A lone phenylalanine, set in a loop between a proline and two glycines, marked one edge of the binding site on the target, a bacterial FeoA family protein. Against this site, a minibinder of 78 residues was edited round by round. All structures and binding effects described here were inferred by computation, not observed in experiments.

Target sequence: MKSCTLYTASRKKRCILESIPDEKLLQSLGIRSGVELSIVSRQPFGGPVTIKLGDRCLAISKSIAEQISIREVG

Starting binder: SPPPEDYDIEFIFFDKEGKELGVHKERRFARLSELLEAFAPYVSLPNVPKETKFVLAKIKGEREDVLFIIPASKVKNN

This is the structural model for those sequences.
Amino acid sequence: MKSCTLYTASRKKRCILESIPDEKLLQSLGIRSGVELSIVSRQPFGGPVTIKLGDRCLAISKSIAEQISIREVG
Amino acid sequence: SPPPEDYDIEFIFFDKEGKELGVHKERRFARLSELLEAFAPYVSLPNVPKETKFVLAKIKGEREDVLFIIPASKVKNN
Repeated sequence: MKSCTLYTASRKKRCILESIPDEKLLQSLGIRSGVELSIVSRQPFGGPVTIKLGDRCLAISKSIAEQISIREVG
Repeated sequence: SPPPEDYDIEFIFFDKEGKELGVHKERRFARLSELLEAFAPYVSLPNVPKETKFVLAKIKGEREDVLFIIPASKVKNN
């Protein structure tokens, strides 16, 4: 599948953010539509997803990651 | 996996408007994966402001830094 949530995204692919919850904190951290990122890891059993966005690593809780749609590229 | 190290952790409380409401600081000796696993179900923090919508945990070690975004639904006020 080429379109999915940040929580279900494949580790081997770069991802482009499509839709994000309208939350000011997320925008301020650079989590905005059109931004490219990569998936670093996902903790099992509902753990957070760790992404690389620019030079920063962000861990995102499952509930937030499920609300973020992405498109896999590459 | 890397060996454990001391992490300085700042838990910053934000409201729905992105306004910083407060900070709680801790220091933990652990592996990063252990910290993320410990915080996954919920995080217990003192004096959580009522208006909190998100908590940003700035986890800073010697080898790596991570920003962990935690929704208020996963925060327990102890």

In the starting model, the binder's fifth strand paired with a target strand, Leu67 and Ile69 making backbone hydrogen bonds to target Cys57, Ala59 and Ser61. Between them, Phe68 lay against target Pro48, Ala59 and Ser61. Binder Phe14, Phe54, Leu56 and Ile69 together covered a hydrophobic patch of target Leu25, Leu26, Leu29 and Ile64, and binder Lys53 formed a salt bridge with target Glu23.

Round 1 put aspartate in place of Glu17, giving a better predicted binder that became the current lead. Both versions of this binder loop residue only grazed target Lys24. The edit kept the negative charge on a shorter side chain, but the contacts did not explain the gain.

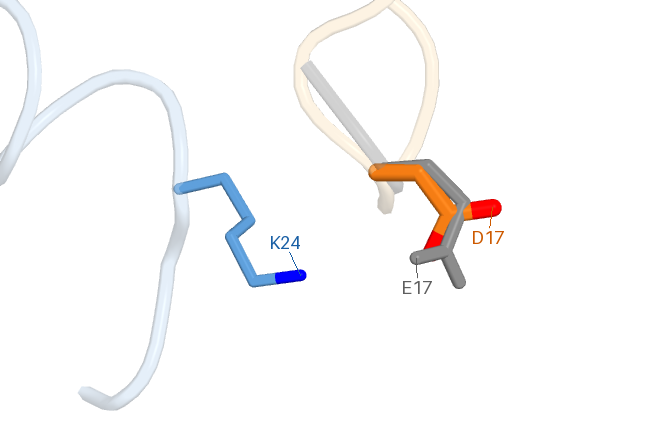
Aspartate in place of Glu17 near target Lys24, with the old side chain gray, the new one orange and the target blue. Only one of the repeated predictions is pictured each time, with dashes for its possible hydrogen bonds; the text counts only contacts that most of the models share.

Round 2 combined glycine in place of Ala40, serine in place of Asp65 and proline in place of Leu67. The result was a far better predicted binder, and all three edits were carried forward. Proline, which has no amide hydrogen, gave up the backbone bond to target Cys57 but kept the one to Ala59 and settled against Leu58. Binder Gly40 skimmed target Gly46, Gly47 and Pro48, while Ser65 made no lasting contact. The proline's packing and rigidity may have helped, although this round could not apportion the credit.

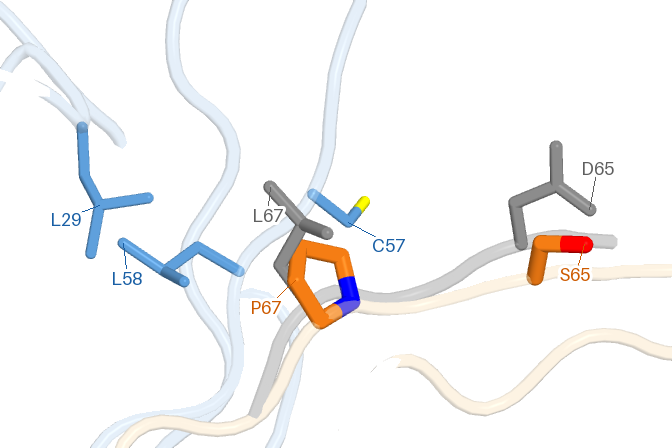
Proline in place of Leu67 and serine in place of Asp65, with target Leu29, Cys57 and Leu58.

In round 3, arginine in place of Asp17 made a far poorer predicted binder. The aspartate had lain near target Lys24, whereas the variant could not be reliably placed on the target. Repulsion between positive charges was a possible cause.

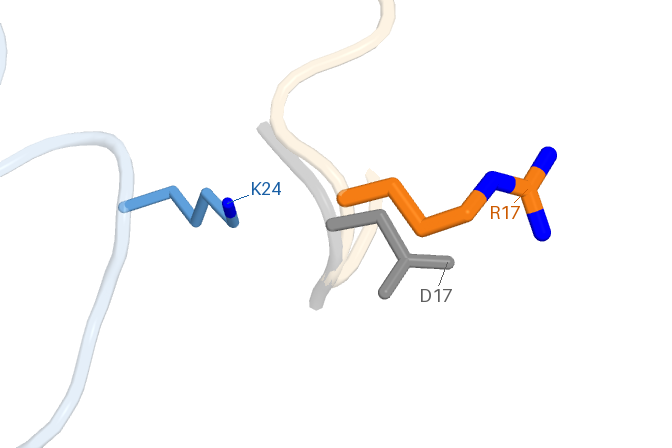
Arginine in place of Asp17, with target Lys24.

Round 4 tried tyrosine in place of Ser33 and phenylalanine in place of Leu36, and the design was a far poorer predicted binder. On the binder's helix, position 33 still only brushed target Gln43, while Phe36 kept leucine's contacts with target Gln43 and Pro48 and added Ala59. Elsewhere, binder Leu56 parted from target Leu29, and binder Val66 from target Cys57. Added bulk on the helix may have levered the strands away.

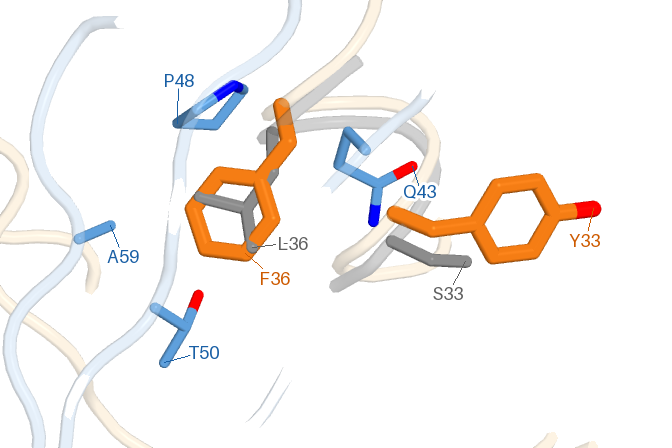
Phenylalanine in place of Leu36 and tyrosine in place of Ser33, with target Gln43, Pro48, Thr50 and Ala59.

Round 5, with glutamate in place of Pro3 and glutamine in place of Glu37, yielded a better predicted binder, which became the current lead. Binder position 3 had no stable contact before or after, and position 37 stayed at the fringe of target Gln43, Pro44 and Phe45. These contacts left the improvement unexplained.

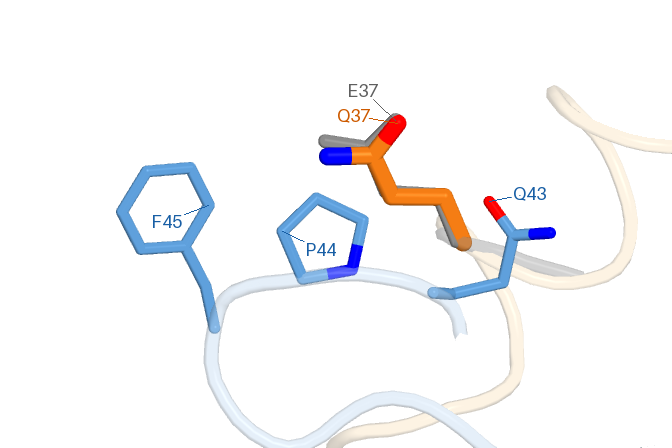
Glutamine in place of Glu37, with target Gln43, Pro44 and Phe45.

Round 6 introduced valine in place of Leu36 and serine in place of Pro71, producing a far poorer predicted binder. The leucine had rested on target Gln43 and Pro48, and the proline on Ser61 and Ile64. No dependable model of the complex emerged, perhaps because two nonpolar supports were trimmed at once.

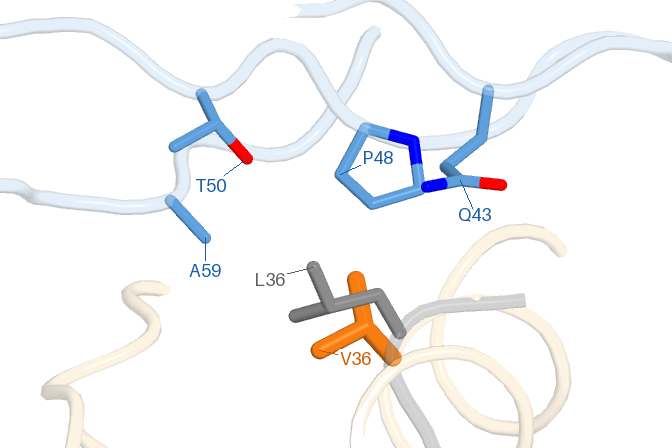
Valine in place of Leu36, with target Gln43, Pro48, Thr50 and Ala59.

Round 7 brought tyrosine in place of Phe14, isoleucine in place of Leu36 and glycine in place of Lys74. This was a poorer predicted binder. The tyrosine still met target Leu25, but the isoleucine, branched closer to the backbone, exchanged target Gln43 for Ala59 while keeping Pro48. The glycine lost a faint contact with target Ser63, and binder Phe68 gained target Ile60. No single edit could be blamed.

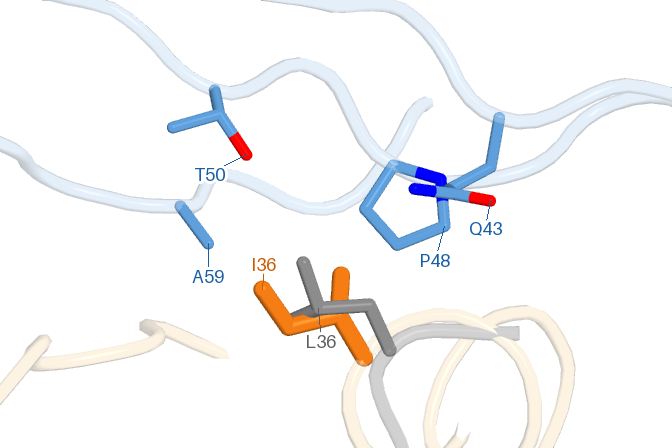
Isoleucine in place of Leu36, with target Gln43, Pro48, Thr50 and Ala59.

In round 8, tryptophan in place of Phe14, arginine in place of Lys53 and isoleucine in place of Phe68 gave a far poorer predicted binder. The tryptophan held target Leu25 and the arginine kept the salt bridge to Glu23, but the isoleucine fell short of Ser61. Binder Leu56, Pro67 and Ile69 lost target Leu29, Leu58 and Leu25, respectively. A new salt bridge from binder Asp17 to target Lys24 apparently could not offset the lost packing.

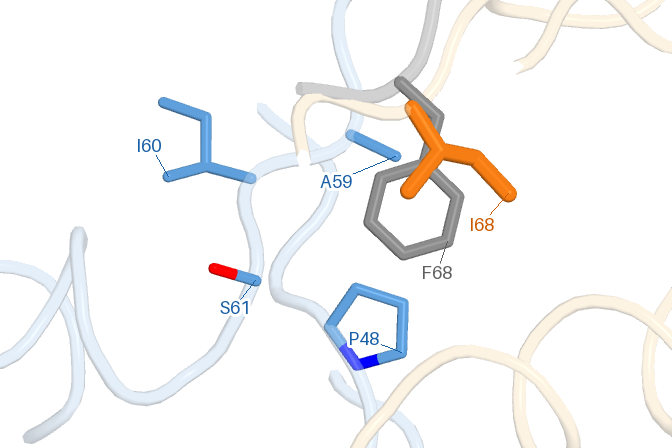
Isoleucine in place of Phe68, with target Pro48, Ala59, Ile60 and Ser61.

Round 9 paired isoleucine in place of Gln37 with alanine in place of Phe68, making a poorer predicted binder. The isoleucine sat more closely on target Gln43 and Pro44. Alanine's methyl group, however, only grazed target Ala59, where the ring had spanned Pro48, Ala59 and Ser61, and binder Leu56 left target Leu29. Removing the ring probably cost more than the helix gained.

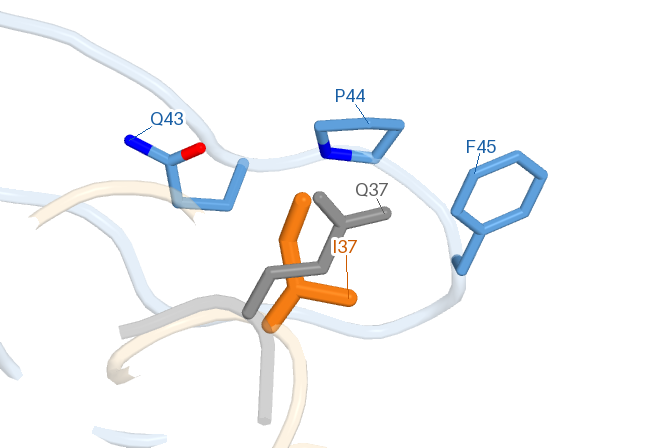
Isoleucine in place of Gln37, with target Gln43, Pro44 and Phe45.

With phenylalanine in place of Pro71, the design in round 10 was a far poorer predicted binder. The proline had lain on target Ser61 and Ile64. The phenylalanine reached target Leu25, Leu26 and Ile64 and made backbone bonds to Ala59 and Ser61, all partners of binder Ile69 in the current lead. Binder Leu36, Val66 and Ile69 lost target Pro48, Leu58 and Leu25, respectively. The large ring seemed to compete for the hydrophobic patch and displace the binder.

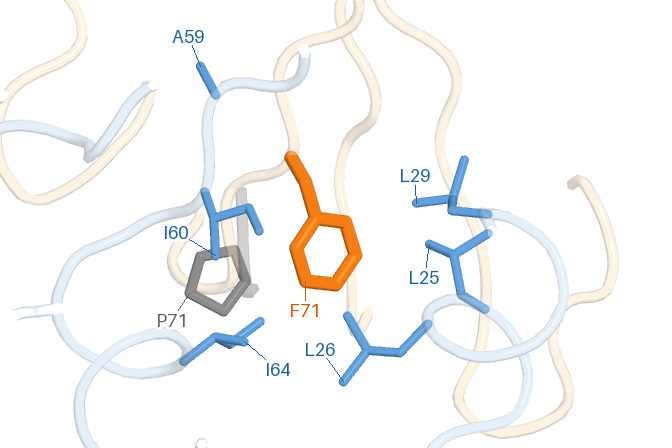
Phenylalanine in place of Pro71, the old binder laid onto the new pose, with target Leu25, Leu26, Ala59 and Ile64.

Round 11 tested isoleucine in place of Asp17, tyrosine in place of Phe68 and methionine in place of Ile70. It gave a comparable predicted binder, and the current lead stood. The tyrosine preserved the ring's contacts with target Pro48, Ala59 and Ser61, suggesting room for a hydroxyl. Binder positions 17 and 70 remained marginal to the interface, and Pro71 slipped off target Ser61.

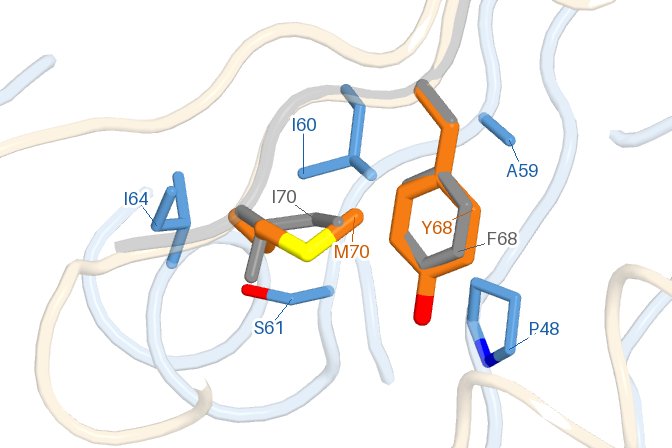
Tyrosine in place of Phe68 and methionine in place of Ile70, with target Pro48, Ala59, Ser61 and Ile64.

Round 12 used tyrosine in place of Leu36 and methionine in place of Phe68, and a far poorer predicted binder resulted. The tyrosine lost target Gln43, and the flexible methionine lost Ser61. Binder Leu56 and Pro71 also came away from target Leu29 and Ser61, respectively. Binder Asp17 gained a salt bridge to target Lys24 and binder Val66 reached target Ala59, but these additions seemed not to compensate.

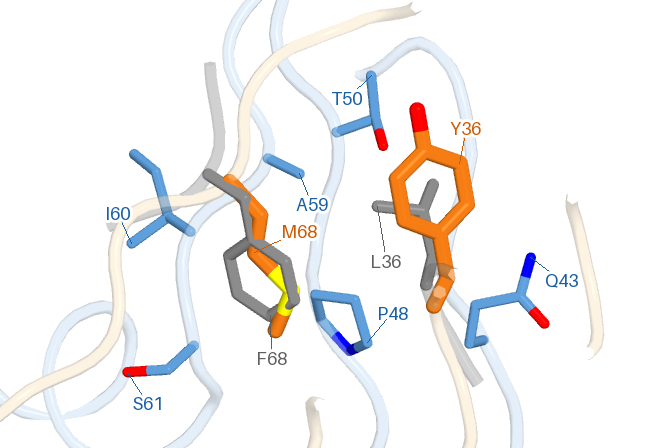
Methionine in place of Phe68 and tyrosine in place of Leu36, with target Gln43, Pro48, Ala59 and Ser61.

In round 13, asparagine in place of Pro67 made a poorer predicted binder. The backbone bond to target Cys57 returned and binder Val66 reached target Ala59, but position 67 no longer pressed against target Leu58. Asparagine thus behaved like the original leucine, suggesting that proline's packing or stiffness was worth more than the extra hydrogen bond.

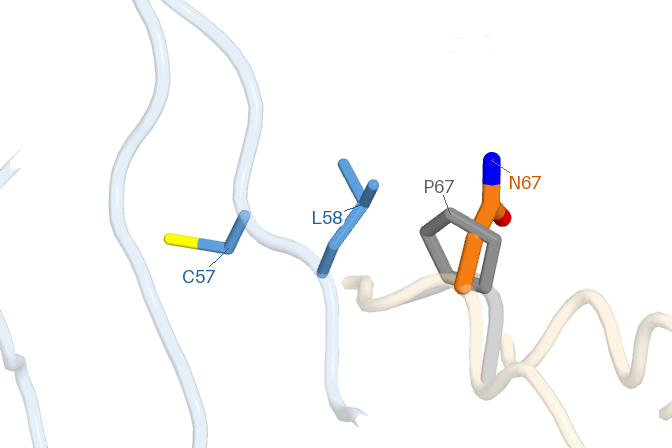
Asparagine in place of Pro67, with target Cys57 and Leu58.

Round 14 put glutamate in place of Asp17 and isoleucine in place of Leu36, giving a far poorer predicted binder. The glutamate, still just brushing target Lys24, undid the edit of round 1, and the isoleucine again traded target Gln43 for Ala59. Binder Ile69 lost target Leu25 and Ile60 and gained Leu58, while binder Phe68 picked up Ile60. Altered branching on the helix may have disturbed the strand, though the edits were not separated.

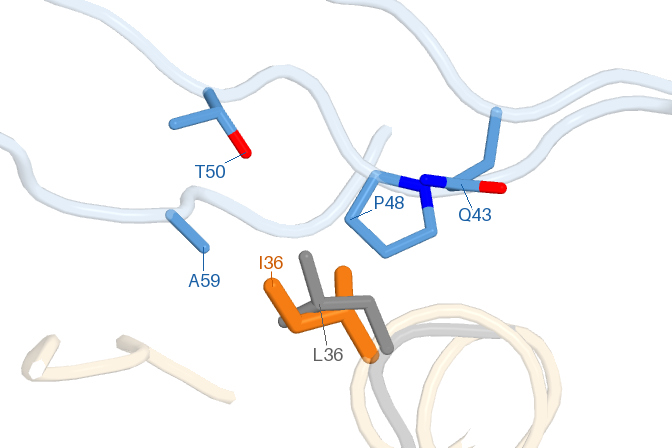
Isoleucine in place of Leu36, with target Gln43, Pro48, Thr50 and Ala59.

Round 15 combined glycine in place of Lys53, tyrosine in place of Ile69 and asparagine in place of Pro71. The design was a far poorer predicted binder, with no trustworthy placement on the target. The edits removed the partner of target Glu23, replaced an isoleucine nestled among target Leu25, Leu26, Leu29, Ile60 and Ile64, and made a neighboring packing residue polar. Any of these might have been responsible.

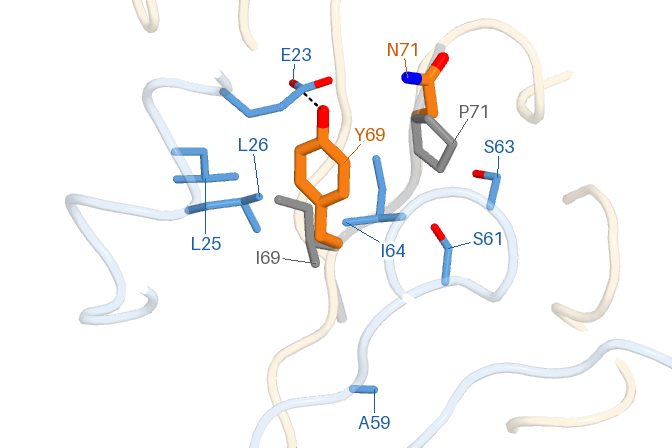
Tyrosine in place of Ile69 and asparagine in place of Pro71, with target Leu25, Leu26, Ser61 and Ile64.

In round 16, isoleucine in place of Pro67, leucine in place of Phe68 and serine in place of Pro71 produced a poorer predicted binder. The isoleucine kept the backbone bond to target Ala59 but lost Leu58, and both other new residues lost target Ser61. Target Leu25 passed from binder Ile69 to Leu56, and binder Val66 gained target Ala59. Thinner packing along the strand was a plausible cause.

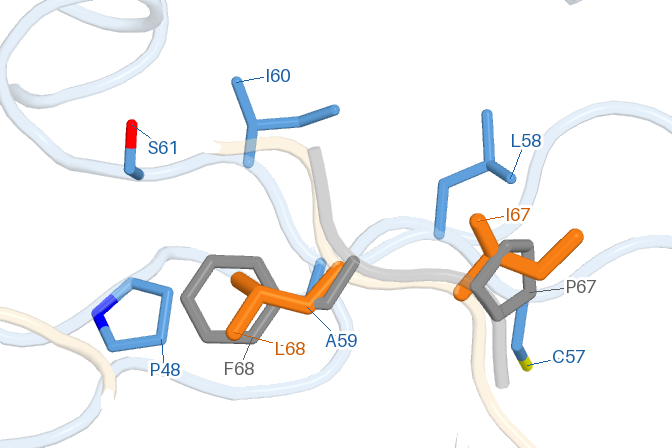
Leucine in place of Phe68 and isoleucine in place of Pro67, with target Pro48, Leu58, Ala59 and Ser61.

Round 17, with proline in place of Asp17 and arginine in place of Gln37, gave a far poorer predicted binder. The old residues had only light contacts, the first with target Lys24 and the second around target Phe45, and the variant's position on the target was uncertain. Proline may have strained the binder's loop, but the contacts offered no explanation.

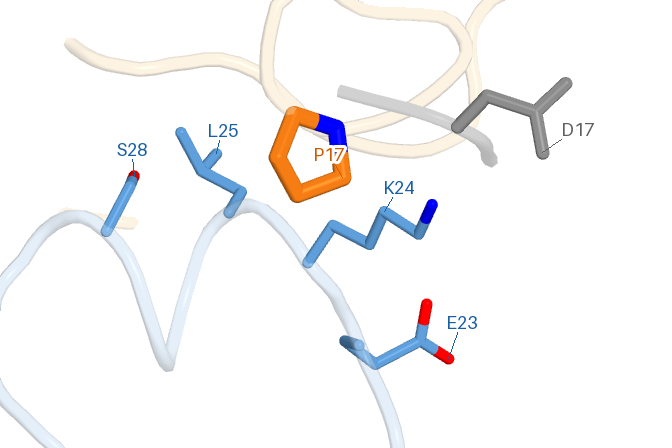
Proline in place of Asp17, the variant laid onto the earlier design's pose, with target Glu23, Lys24, Leu25 and Ser28.

Round 18 put asparagine in place of Phe68, and the design was a far poorer predicted binder. The small polar side chain kept target Ala59 but lost Pro48 and Ser61. Binder Val66 left target Cys57, while binder Gln37 closed on target Pro44. As a lone edit, it gave the clearest sign that the ring's broad nonpolar face mattered.

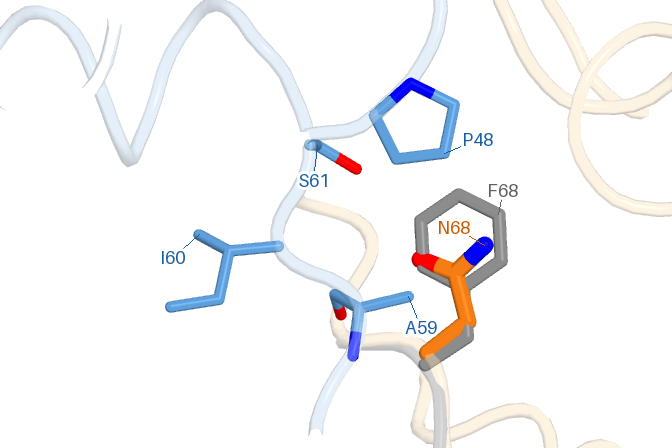
Asparagine in place of Phe68, with target Pro48, Ala59, Ile60 and Ser61.

The best design overall came from round 5 and was a far better predicted binder than the start. It carried the new residues Glu3, Asp17, Gln37, Gly40, Ser65 and Pro67.

Final binder: SPEPEDYDIEFIFFDKDGKELGVHKERRFARLSELLQAFGPYVSLPNVPKETKFVLAKIKGERESVPFIIPASKVKNN

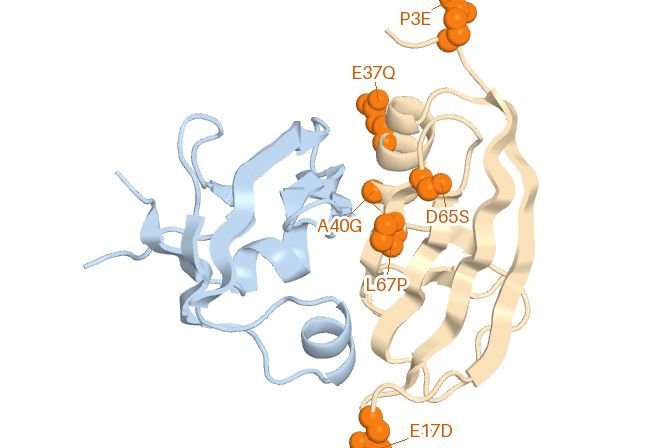
The final complex, target pale blue and binder pale orange, with side chains that differ from the start as orange spheres.

The predictions favored a binder strand paired with target Ala59 and Ser61, bearing proline at 67 against target Leu58, phenylalanine or perhaps tyrosine at 68 over target Pro48, isoleucine at 69 in the hydrophobic patch and a compact proline at 71. Around it, the best model kept leucine at 36, nonpolar Phe14, Phe54, Leu56 and Val66, and Lys53 opposite target Glu23, although none of these, nor Ile69, was edited alone. At binder position 17, aspartate was favored over glutamate and strongly over arginine. The predictions argued against a nonaromatic residue at 68, a large ring at 71 and, on the evidence of combined edits only, a change of size or branching at 36.